Minibinder substitutions against a Gracilimonas response regulator

The binder covers a surface of a Gracilimonas response regulator made up of one helix face and the loops beside it, where exposed hydrophobic side chains lie among charged ones. Structures and outcomes here are all computed, with each effect judged from a predicted interface and nothing measured in a laboratory.

Target sequence: MMSSKPVILYIDDEHINLFLFGRLMDKYFEVLTASSGPEGLRKLDEHPEIKVVITDLRMPKMDGLEFVEKAKSKFNDRPYLILSGFEKSDEVKEAIDEGLVQEYIQKPYSSEVVANRILESIPS

Starting binder, 65 residues: PLKELKALYEAIKRKRPSKAERKAKFDQMFEYIGDIREENPDLSPELEALAQKVERFMRDQLAKQ

Computed backbone of the complex, before any changes:
């Protein structure tokens, strides 16, 4: 019997990024997407099967760190990762040190590399 | 896949200012186009022509500063 693919959530305010992430990761995961922090929070509420949450850092209104803070306050049983093209700030480093953010992925080399990092974040 | 690639092409023509974000996005686009070719061994001439056009655009953009 084949197990279903793990369900993950990706948040990014750019629809091209949501589409590309979804298409490239589809062979590894069942990918849910959200175009904003608030939409991401709704998806978490609607889909308890989400195993990992990945968010872009720079988003209008609610950035990735604010999103993770809000999301983890209610959904603290799964890892939160940041995927960003920017260098890690001191604020992000502190969030990682405190366990708010499990991993910061600055630049994916390929979909396989990013997928492996996500898979490694799933408990047990 | 032709409709989706057309939409992606229009989207990347509306460039983001960040050079690093642009390169990361283009790398994902190159991978996606590779997947299209792998999944469609009898790729239509129309889809192949579009794929080559998109790849050329991205290479030209990366060659600029």
């Amino acid at each position: 019997m084949m197990s279903s693919k793990p369900v993950i959530l990706y948040i990014d305010d750019e629809h091209i990024n949501l589409f590309l992430f979804g298409r490239l990761m589809d062979k590894y995961f069942e990918v849910l997407t959200a175009s904003s922090g608030p939409e991401g929070l709704r998806k978490l509420d609607e889909h308890p099967e989400i195993k990992v949450v990945i968010t872009d850092l720079r988003m209008p209104k609610m950035d990735g760190l604010e999103f993770v803070e809000k999301a983890k306050s209610k959904f603290n049983d799964r890892p939160y990762l940041i995927l960003s093209g920017f260098e890690k700030s001191d604020e992000v480093k502190e969030a990682i040190d405190e366990g708010l953010v499990q991993e910061y992925i600055q630049k994916p080399y390929s979909s396989e590399v990013v997928a492996n990092r996500i898979l490694e974040s799933i408990p047990s | 896949p032709l409709k989706e690639l057309k939409a992606l092409y229009e989207a990347i023509k509306r460039k983001r200012p960040s050079k690093a974000e642009r390169k990361a996005k283009f790398d994902q686009m190159f991978e996606y186009i590779g997947d299209i070719r792998e999944e469609n061994p009898d790729l239509s001439p129309e889809l192949e022509a579009l794929a080559q056009k998109v790849e050329r655009f991205m290479r030209d953009q990366l060659a600029k500063q």

At the start, binder helix 1 lays Leu8 against target Ile16, Phe19 and Leu20, while its Glu4 touches target Phe19 and pairs with Arg23. On binder helix 2, Gln28, Met29 and Tyr32 together cover target Phe19, Leu20, Arg23 and Leu24, and Glu21 rests on target Phe86. Binder Lys25 and Asp35 form salt bridges with target Glu14 and Lys27, respectively, and binder Glu31 hydrogen-bonds to target Ser111. Each candidate is made from, and compared with, the working design, meaning the best design up to that point. All substitutions are in the binder.

1. p.Ala24Glu/p.Met29Thr, both in helix 2, is predicted to be beneficial. Ala24 has no stable partner, whereas Glu24 reaches target Lys107 and forms a salt bridge. The shorter Thr29 gives up most of methionine's contact with target Leu20, and binder Lys25 loses its bridge to target Glu14. The new charge pair plausibly outweighs these losses, though neither substitution is tested alone. Both enter the working design.

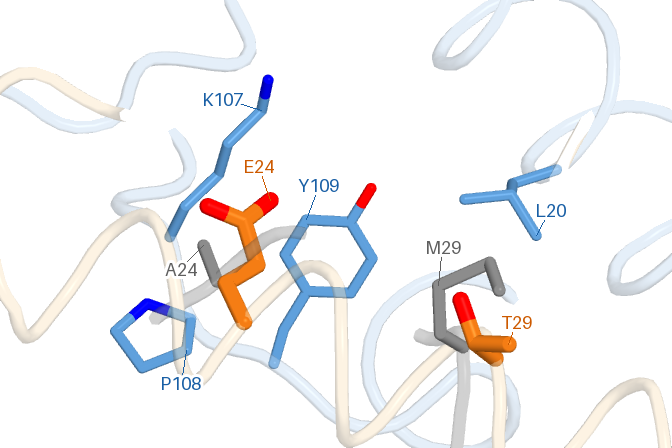
Close-up of p.Ala24Glu/p.Met29Thr, with old side chains in gray, new ones in orange, and target Leu20, Lys107, Pro108 and Tyr109 in blue. Only one of the repeated predictions is pictured each time, with dashes for its possible hydrogen bonds; the discussion ignores those that don't recur across predictions.

2. p.Ile12Val/p.Thr29Val is inferior by the score. Val12 in helix 1 and Val29 in helix 2 turn glancing contacts with target Ile16 and Leu20, respectively, into fuller ones, and target Glu14 switches partners from binder Arg16 to Lys15. Added hydrophobic contact would ordinarily help, so the contacts do not explain this result. The working design stands.

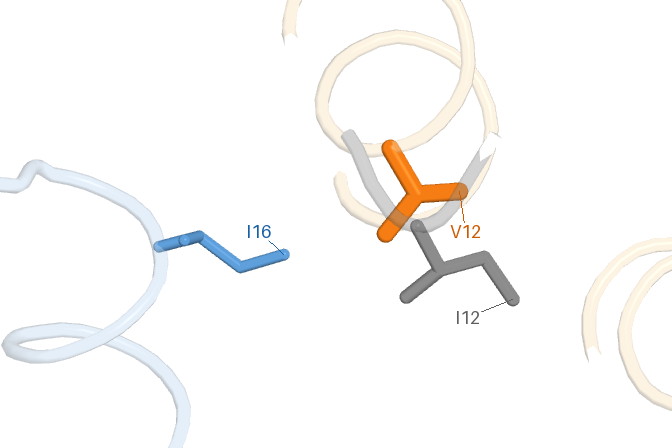
The p.Ile12Val substitution beside target Ile16.

3. The calculation disfavors p.Glu24Asp/p.Glu31Lys. Asp24, one methylene shorter, still touches target Lys107 but loses the salt bridge. Lys31, farther along helix 2, drops the hydrogen bond to target Ser111 and brings a positive charge near target Lys27. The bridges made by binder Glu4 and Asp35 also disappear, although Glu39 gains one with target Arg23. Poorer charge matching is a likely cause, and neither change is kept.

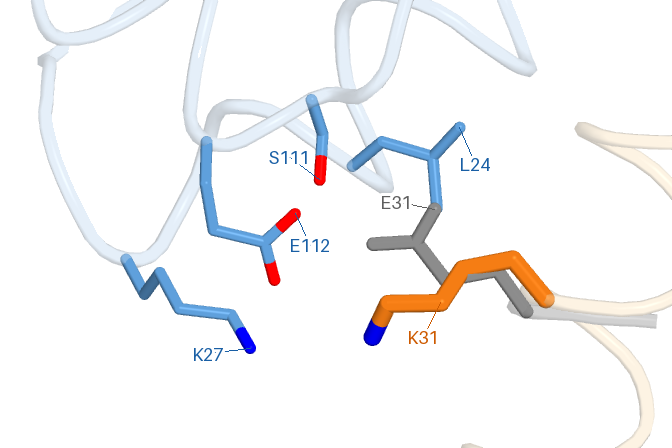
The p.Glu31Lys substitution with target Leu24, Lys27, Ser111 and Glu112.

4. p.Gln28Phe/p.Glu31Lys is expected to hurt severely. In the working design, Gln28 lies against target Leu20 and Leu24, and Glu31 bonds to target Ser111. The candidate cannot be placed reliably on the target, so its contacts are unknown. A rigid ring may crowd the middle of the interface and compound the charge reversal. The pair is discarded.

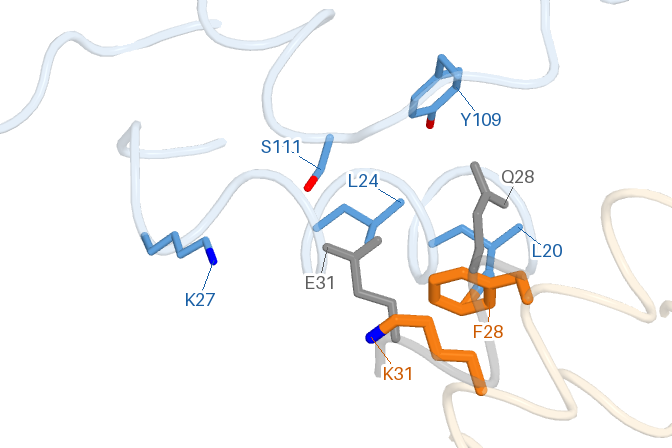
The sites of p.Gln28Phe/p.Glu31Lys with target Leu20, Leu24, Lys27, Tyr109 and Ser111.

5. p.Arg16His/p.Glu24Asp is predicted to be deleterious. Two salt bridges vanish, one from Arg16 in the binder's loop to target Glu14 and one from Glu24 to target Lys107. Neither replacement finds a lasting partner, and the binder sits differently. Both are shorter, and histidine is mostly uncharged, which may leave the original placement without its anchors. The working design is unchanged.

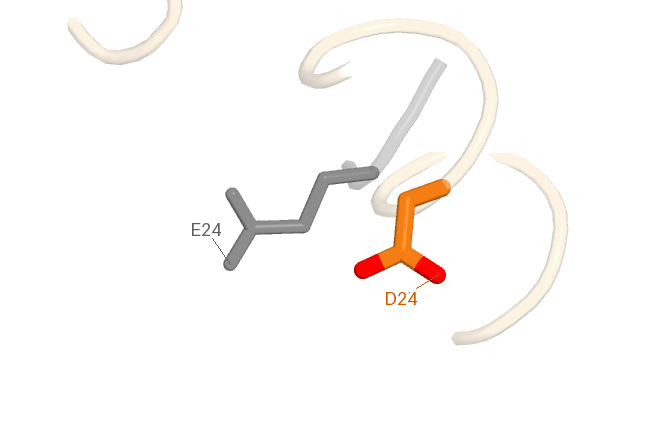
The p.Glu24Asp substitution, with the old binder laid onto the new pose and no target residue near enough to draw.

6. By the score, p.Lys25Tyr/p.Phe57Leu is inferior. Tyr25 in helix 2 keeps lysine's contact with target Ile16 and removes a positive charge near target Lys107, but loses the hydrogen bond to target Asn17. Binder Leu8 also comes away from target Ile16 and Leu20, suggesting that the ring disturbs nearby packing. Position 57, in helix 3, has no regular target contact either way, though it could affect the fold. Neither is retained.

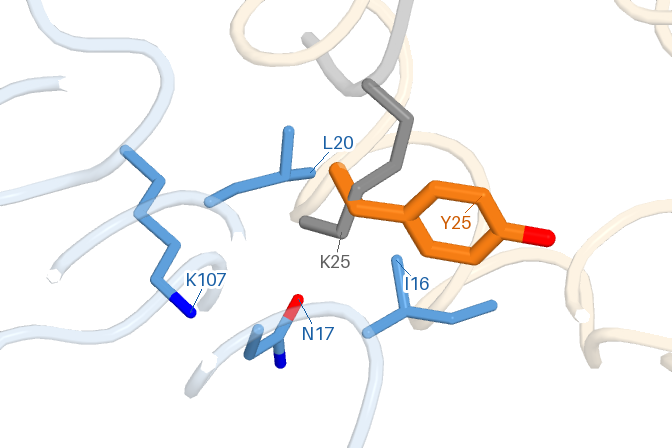
The p.Lys25Tyr substitution among target Ile16, Asn17, Leu20 and Lys107.

7. p.Ala20Lys/p.Lys25Leu is favored by the calculation. Leu25 keeps the contact with target Ile16, giving up the bond to Asn17 and the like charge near Lys107. Tyrosine does this too, so leucine's advantage may be a compact aliphatic shape that leaves binder Leu8's contacts intact. Lys20, early in helix 2, grazes target Gly85 and Phe86, which alanine does not reach, and may also contribute. Both are carried forward.

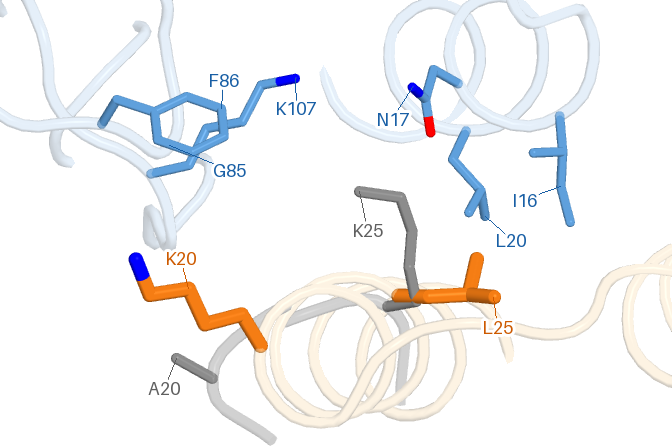
The p.Ala20Lys/p.Lys25Leu pair with target Ile16, Asn17, Leu20, Gly85, Phe86 and Lys107.

8. p.Leu25Trp/p.Glu31Ile is expected to hurt. Trp25 stays on target Ile16, adds contact with Glu14 and hydrogen-bonds to Asn17. Ile31 shifts from target Leu24 to Pro108, and its nonpolar side chain cannot bond to Ser111. Binder Gln28 and Asp35 also lose their polar links to target Tyr109 and Lys27. These losses may outweigh anything tryptophan adds, and the candidate is set aside.

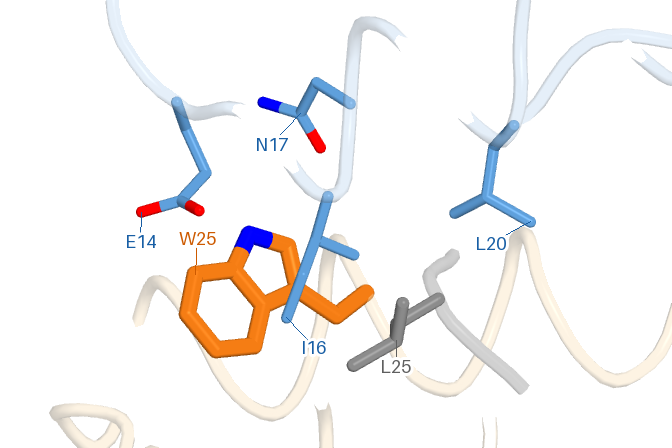
The p.Leu25Trp substitution with target Glu14, Ile16, Asn17 and Leu20.

9. p.Glu24Ser/p.Gln28Met is predicted to be about neutral. By now Glu24 touches target Lys107 and Pro108 without a salt bridge, so serine, which still touches Lys107, may sacrifice little. Met28 trades glutamine's hydrogen bond to target Tyr109 for added contact with target Leu20. The changes could each be harmless or could cancel out. The working design keeps Glu24 and Gln28.

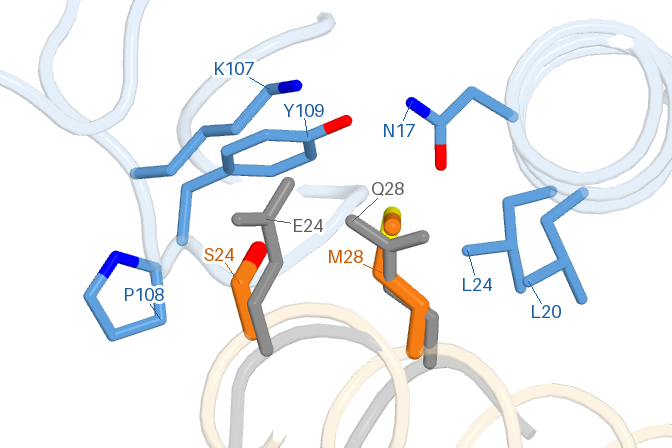
The p.Glu24Ser/p.Gln28Met pair with target Asn17, Leu20, Leu24, Lys107, Pro108 and Tyr109.

10. p.Ile12Leu/p.Asp27Ala is superior by the score. Leu12, like isoleucine, only brushes target Ile16. In helix 2, Asp27 has no consistent partner, whereas Ala27 settles against target Pro108, and a methyl group probably suits that nonpolar ring better than a carboxylate. Binder Glu31 also gains contact with target Ser111, while Leu8 leaves target Leu20. The credit cannot be divided, and both substitutions join the working design.

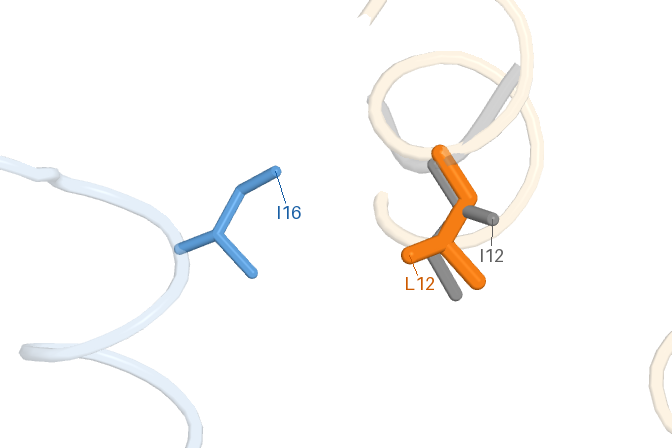
The p.Ile12Leu substitution beside target Ile16.

11. The calculation strongly disfavors p.Leu8Lys/p.Tyr32Trp. In the working design, Leu8 and Tyr32 meet target Phe19 from different helices, and Tyr32 also covers target Leu20 and Arg23. No dependable arrangement emerges for the candidate. A charge on this hydrophobic patch, an oversized ring, or both could be responsible. Leu8 and Tyr32 stay.

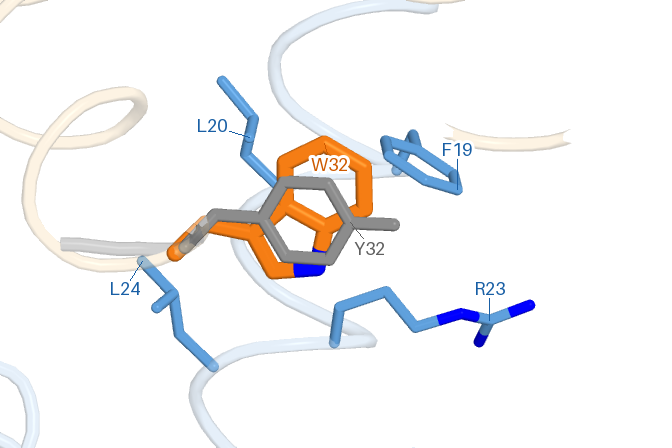
The p.Tyr32Trp substitution, laid onto the earlier design's pose, with target Phe19, Leu20, Arg23 and Leu24.

12. p.Glu24Lys/p.Glu31Gln is predicted to be highly deleterious. Both new residues nevertheless touch more of the target: Lys24 adds Gly85 and Pro108, while Gln31 keeps the bonds to Ser111 and adds one to the Tyr109 backbone. Binder Lys20 does lose its bond to the backbone of target Gly85. Charge may explain more than the contacts do, since two acids are removed and a lysine now lies against target Lys107. Neither change is adopted.

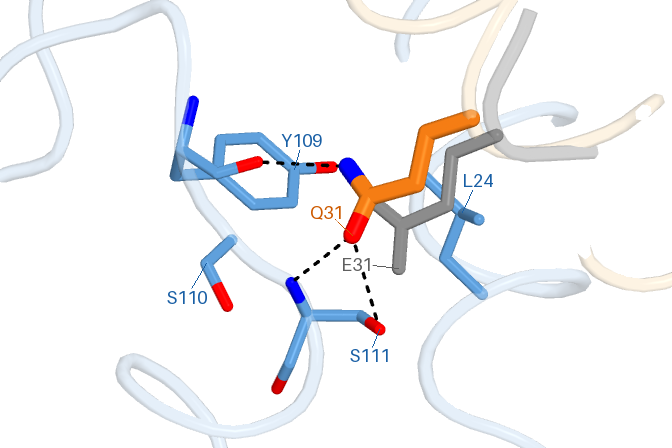
The p.Glu31Gln substitution with target Leu24, Tyr109, Ser110 and Ser111.

13. p.Lys15Leu/p.Glu24Tyr scores as inferior to the working design. In the binder's loop, Leu15 exchanges a salt bridge with target Glu14 for hydrophobic contact with Ile16. Tyr24 spans target Lys107 and Pro108, while binder Gln28 stops resting on target Tyr109. The added nonpolar contact apparently fails to repay these losses, and the pair is dropped.

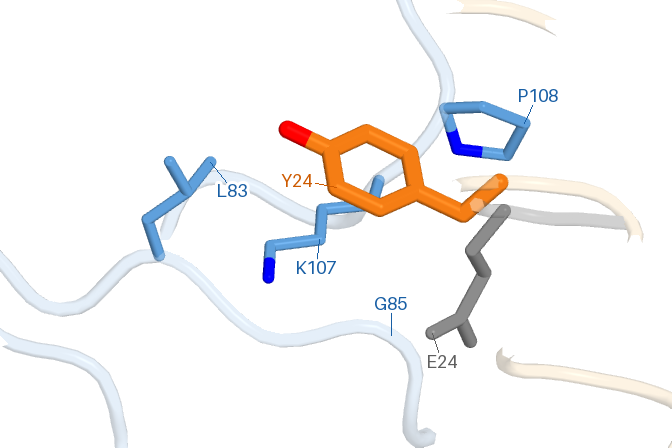
The p.Glu24Tyr substitution with target Leu83, Gly85, Lys107 and Pro108.

14. p.Glu4Lys/p.Lys20Leu is expected to hurt greatly. Lys4 still lies on target Phe19, but the salt bridge with target Arg23 becomes a meeting of like charges. Leu20 touches target Phe86 and cannot donate lysine's hydrogen bond to the Gly85 backbone. Each substitution removes a polar anchor at one end of the interface, so either could contribute. Glu4 and Lys20 remain.

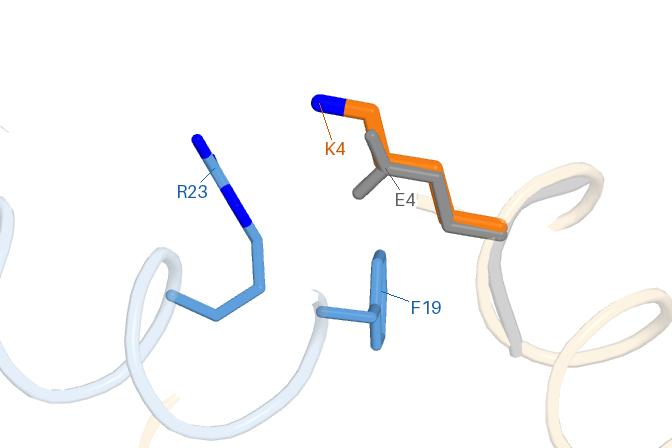
The p.Glu4Lys substitution with target Phe19 and Arg23.

15. The calculation favors p.Pro17Ala/p.Arg22Met. Neither position 17 in the loop nor position 22 in helix 2 has a persistent target contact before or after. The only gain is that binder Lys15 now lies against target Ile16. Removing proline might let the loop settle differently, but the contacts give no direct explanation. Both pass into the working design.

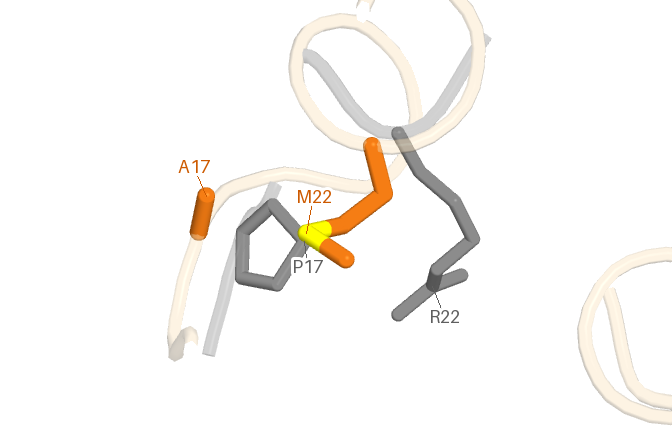
The p.Pro17Ala/p.Arg22Met pair, with no target residue near enough to draw.

16. p.Glu24Trp/p.Tyr32Ile is far inferior by the score. Ile32 keeps target Leu20 and Arg23 and adds Leu24, but loses tyrosine's contact with Phe19. Trp24 spreads over target Gly85, Lys107 and Pro108. Binder Gln28 loses its packing and backbone bond with target Tyr109, though it forms another hydrogen bond to that residue. The missing aromatic contact and the bulk at position 24 are both plausible causes. The candidate is not kept.

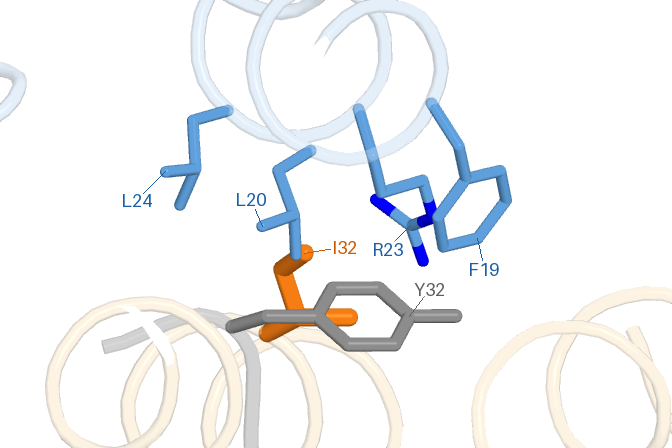
The p.Tyr32Ile substitution with target Phe19, Leu20, Arg23 and Leu24.

17. p.Leu8Val/p.Glu31Asp is predicted to be deleterious. Val8 still touches target Phe19, but Asp31 only skims the target and loses glutamate's hydrogen bonds to Ser111. Because the charge is unchanged, reach appears to matter here. Binder Ala11 and Lys15 also leave target Ile16, so the smaller valine may share the blame. Neither is carried forward.

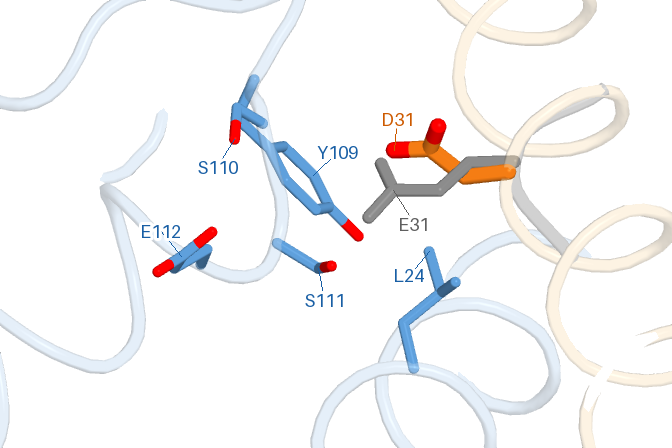
The p.Glu31Asp substitution with target Leu24, Tyr109, Ser110, Ser111 and Glu112.

The best design overall is candidate 15, which is far superior to the start by the score and has a confidently predicted interface. It carries p.Ile12Leu/p.Pro17Ala/p.Ala20Lys/p.Arg22Met/p.Ala24Glu/p.Lys25Leu/p.Asp27Ala/p.Met29Thr.

Final sequence: PLKELKALYEALKRKRASKKEMKELFAQTFEYIGDIREENPDLSPELEALAQKVERFMRDQLAKQ

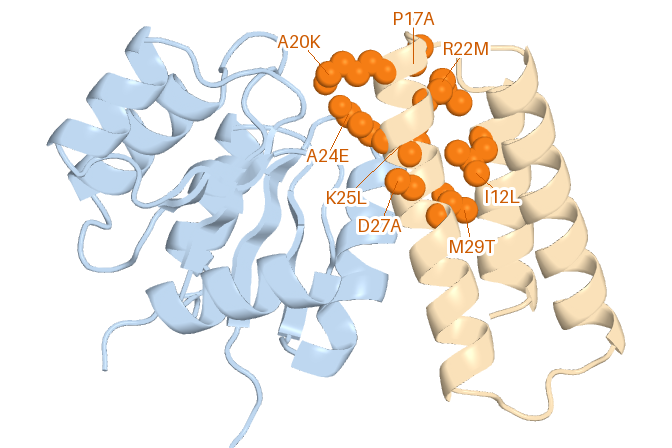
The whole final complex, with the target in pale blue, the binder in pale orange and side chains that differ from the start as orange spheres.

The predictions favor a binder with a hydrophobic center and well-matched polar edges, although paired substitutions make each single-position preference an inference. In the center, binder Leu8 and Tyr32 cover target Phe19, with the tyrosine extending to Leu20 and Arg23. Aliphatic Ala11, Leu12 and Leu25 surround target Ile16, and a small Ala27 fits against target Pro108. Binder Gln28 lies across target Leu20, Leu24 and Tyr109, where a similarly flexible methionine appears tolerable.

At the edges, the favored design pairs acidic Glu4 and Asp35 with target Arg23 and Lys27, and directs Lys15 and Lys20 to target Glu14 and the Gly85 backbone. Glutamate is preferred at binder position 31, where it offers both negative charge and the reach to bond with target Ser111, and every candidate replacing it fares worse. Glutamate also suits binder position 24 beside target Lys107, with serine tolerated alongside Met28.

The predictions argue against lysine at binder positions 4, 8, 24 or 31, aromatic rings at 24, 25 or 28, shortening Glu24 or Glu31 to aspartate, and replacing Tyr32 with tryptophan or isoleucine. On this surface they favor suitable charge, length and shape over simply touching more of the target.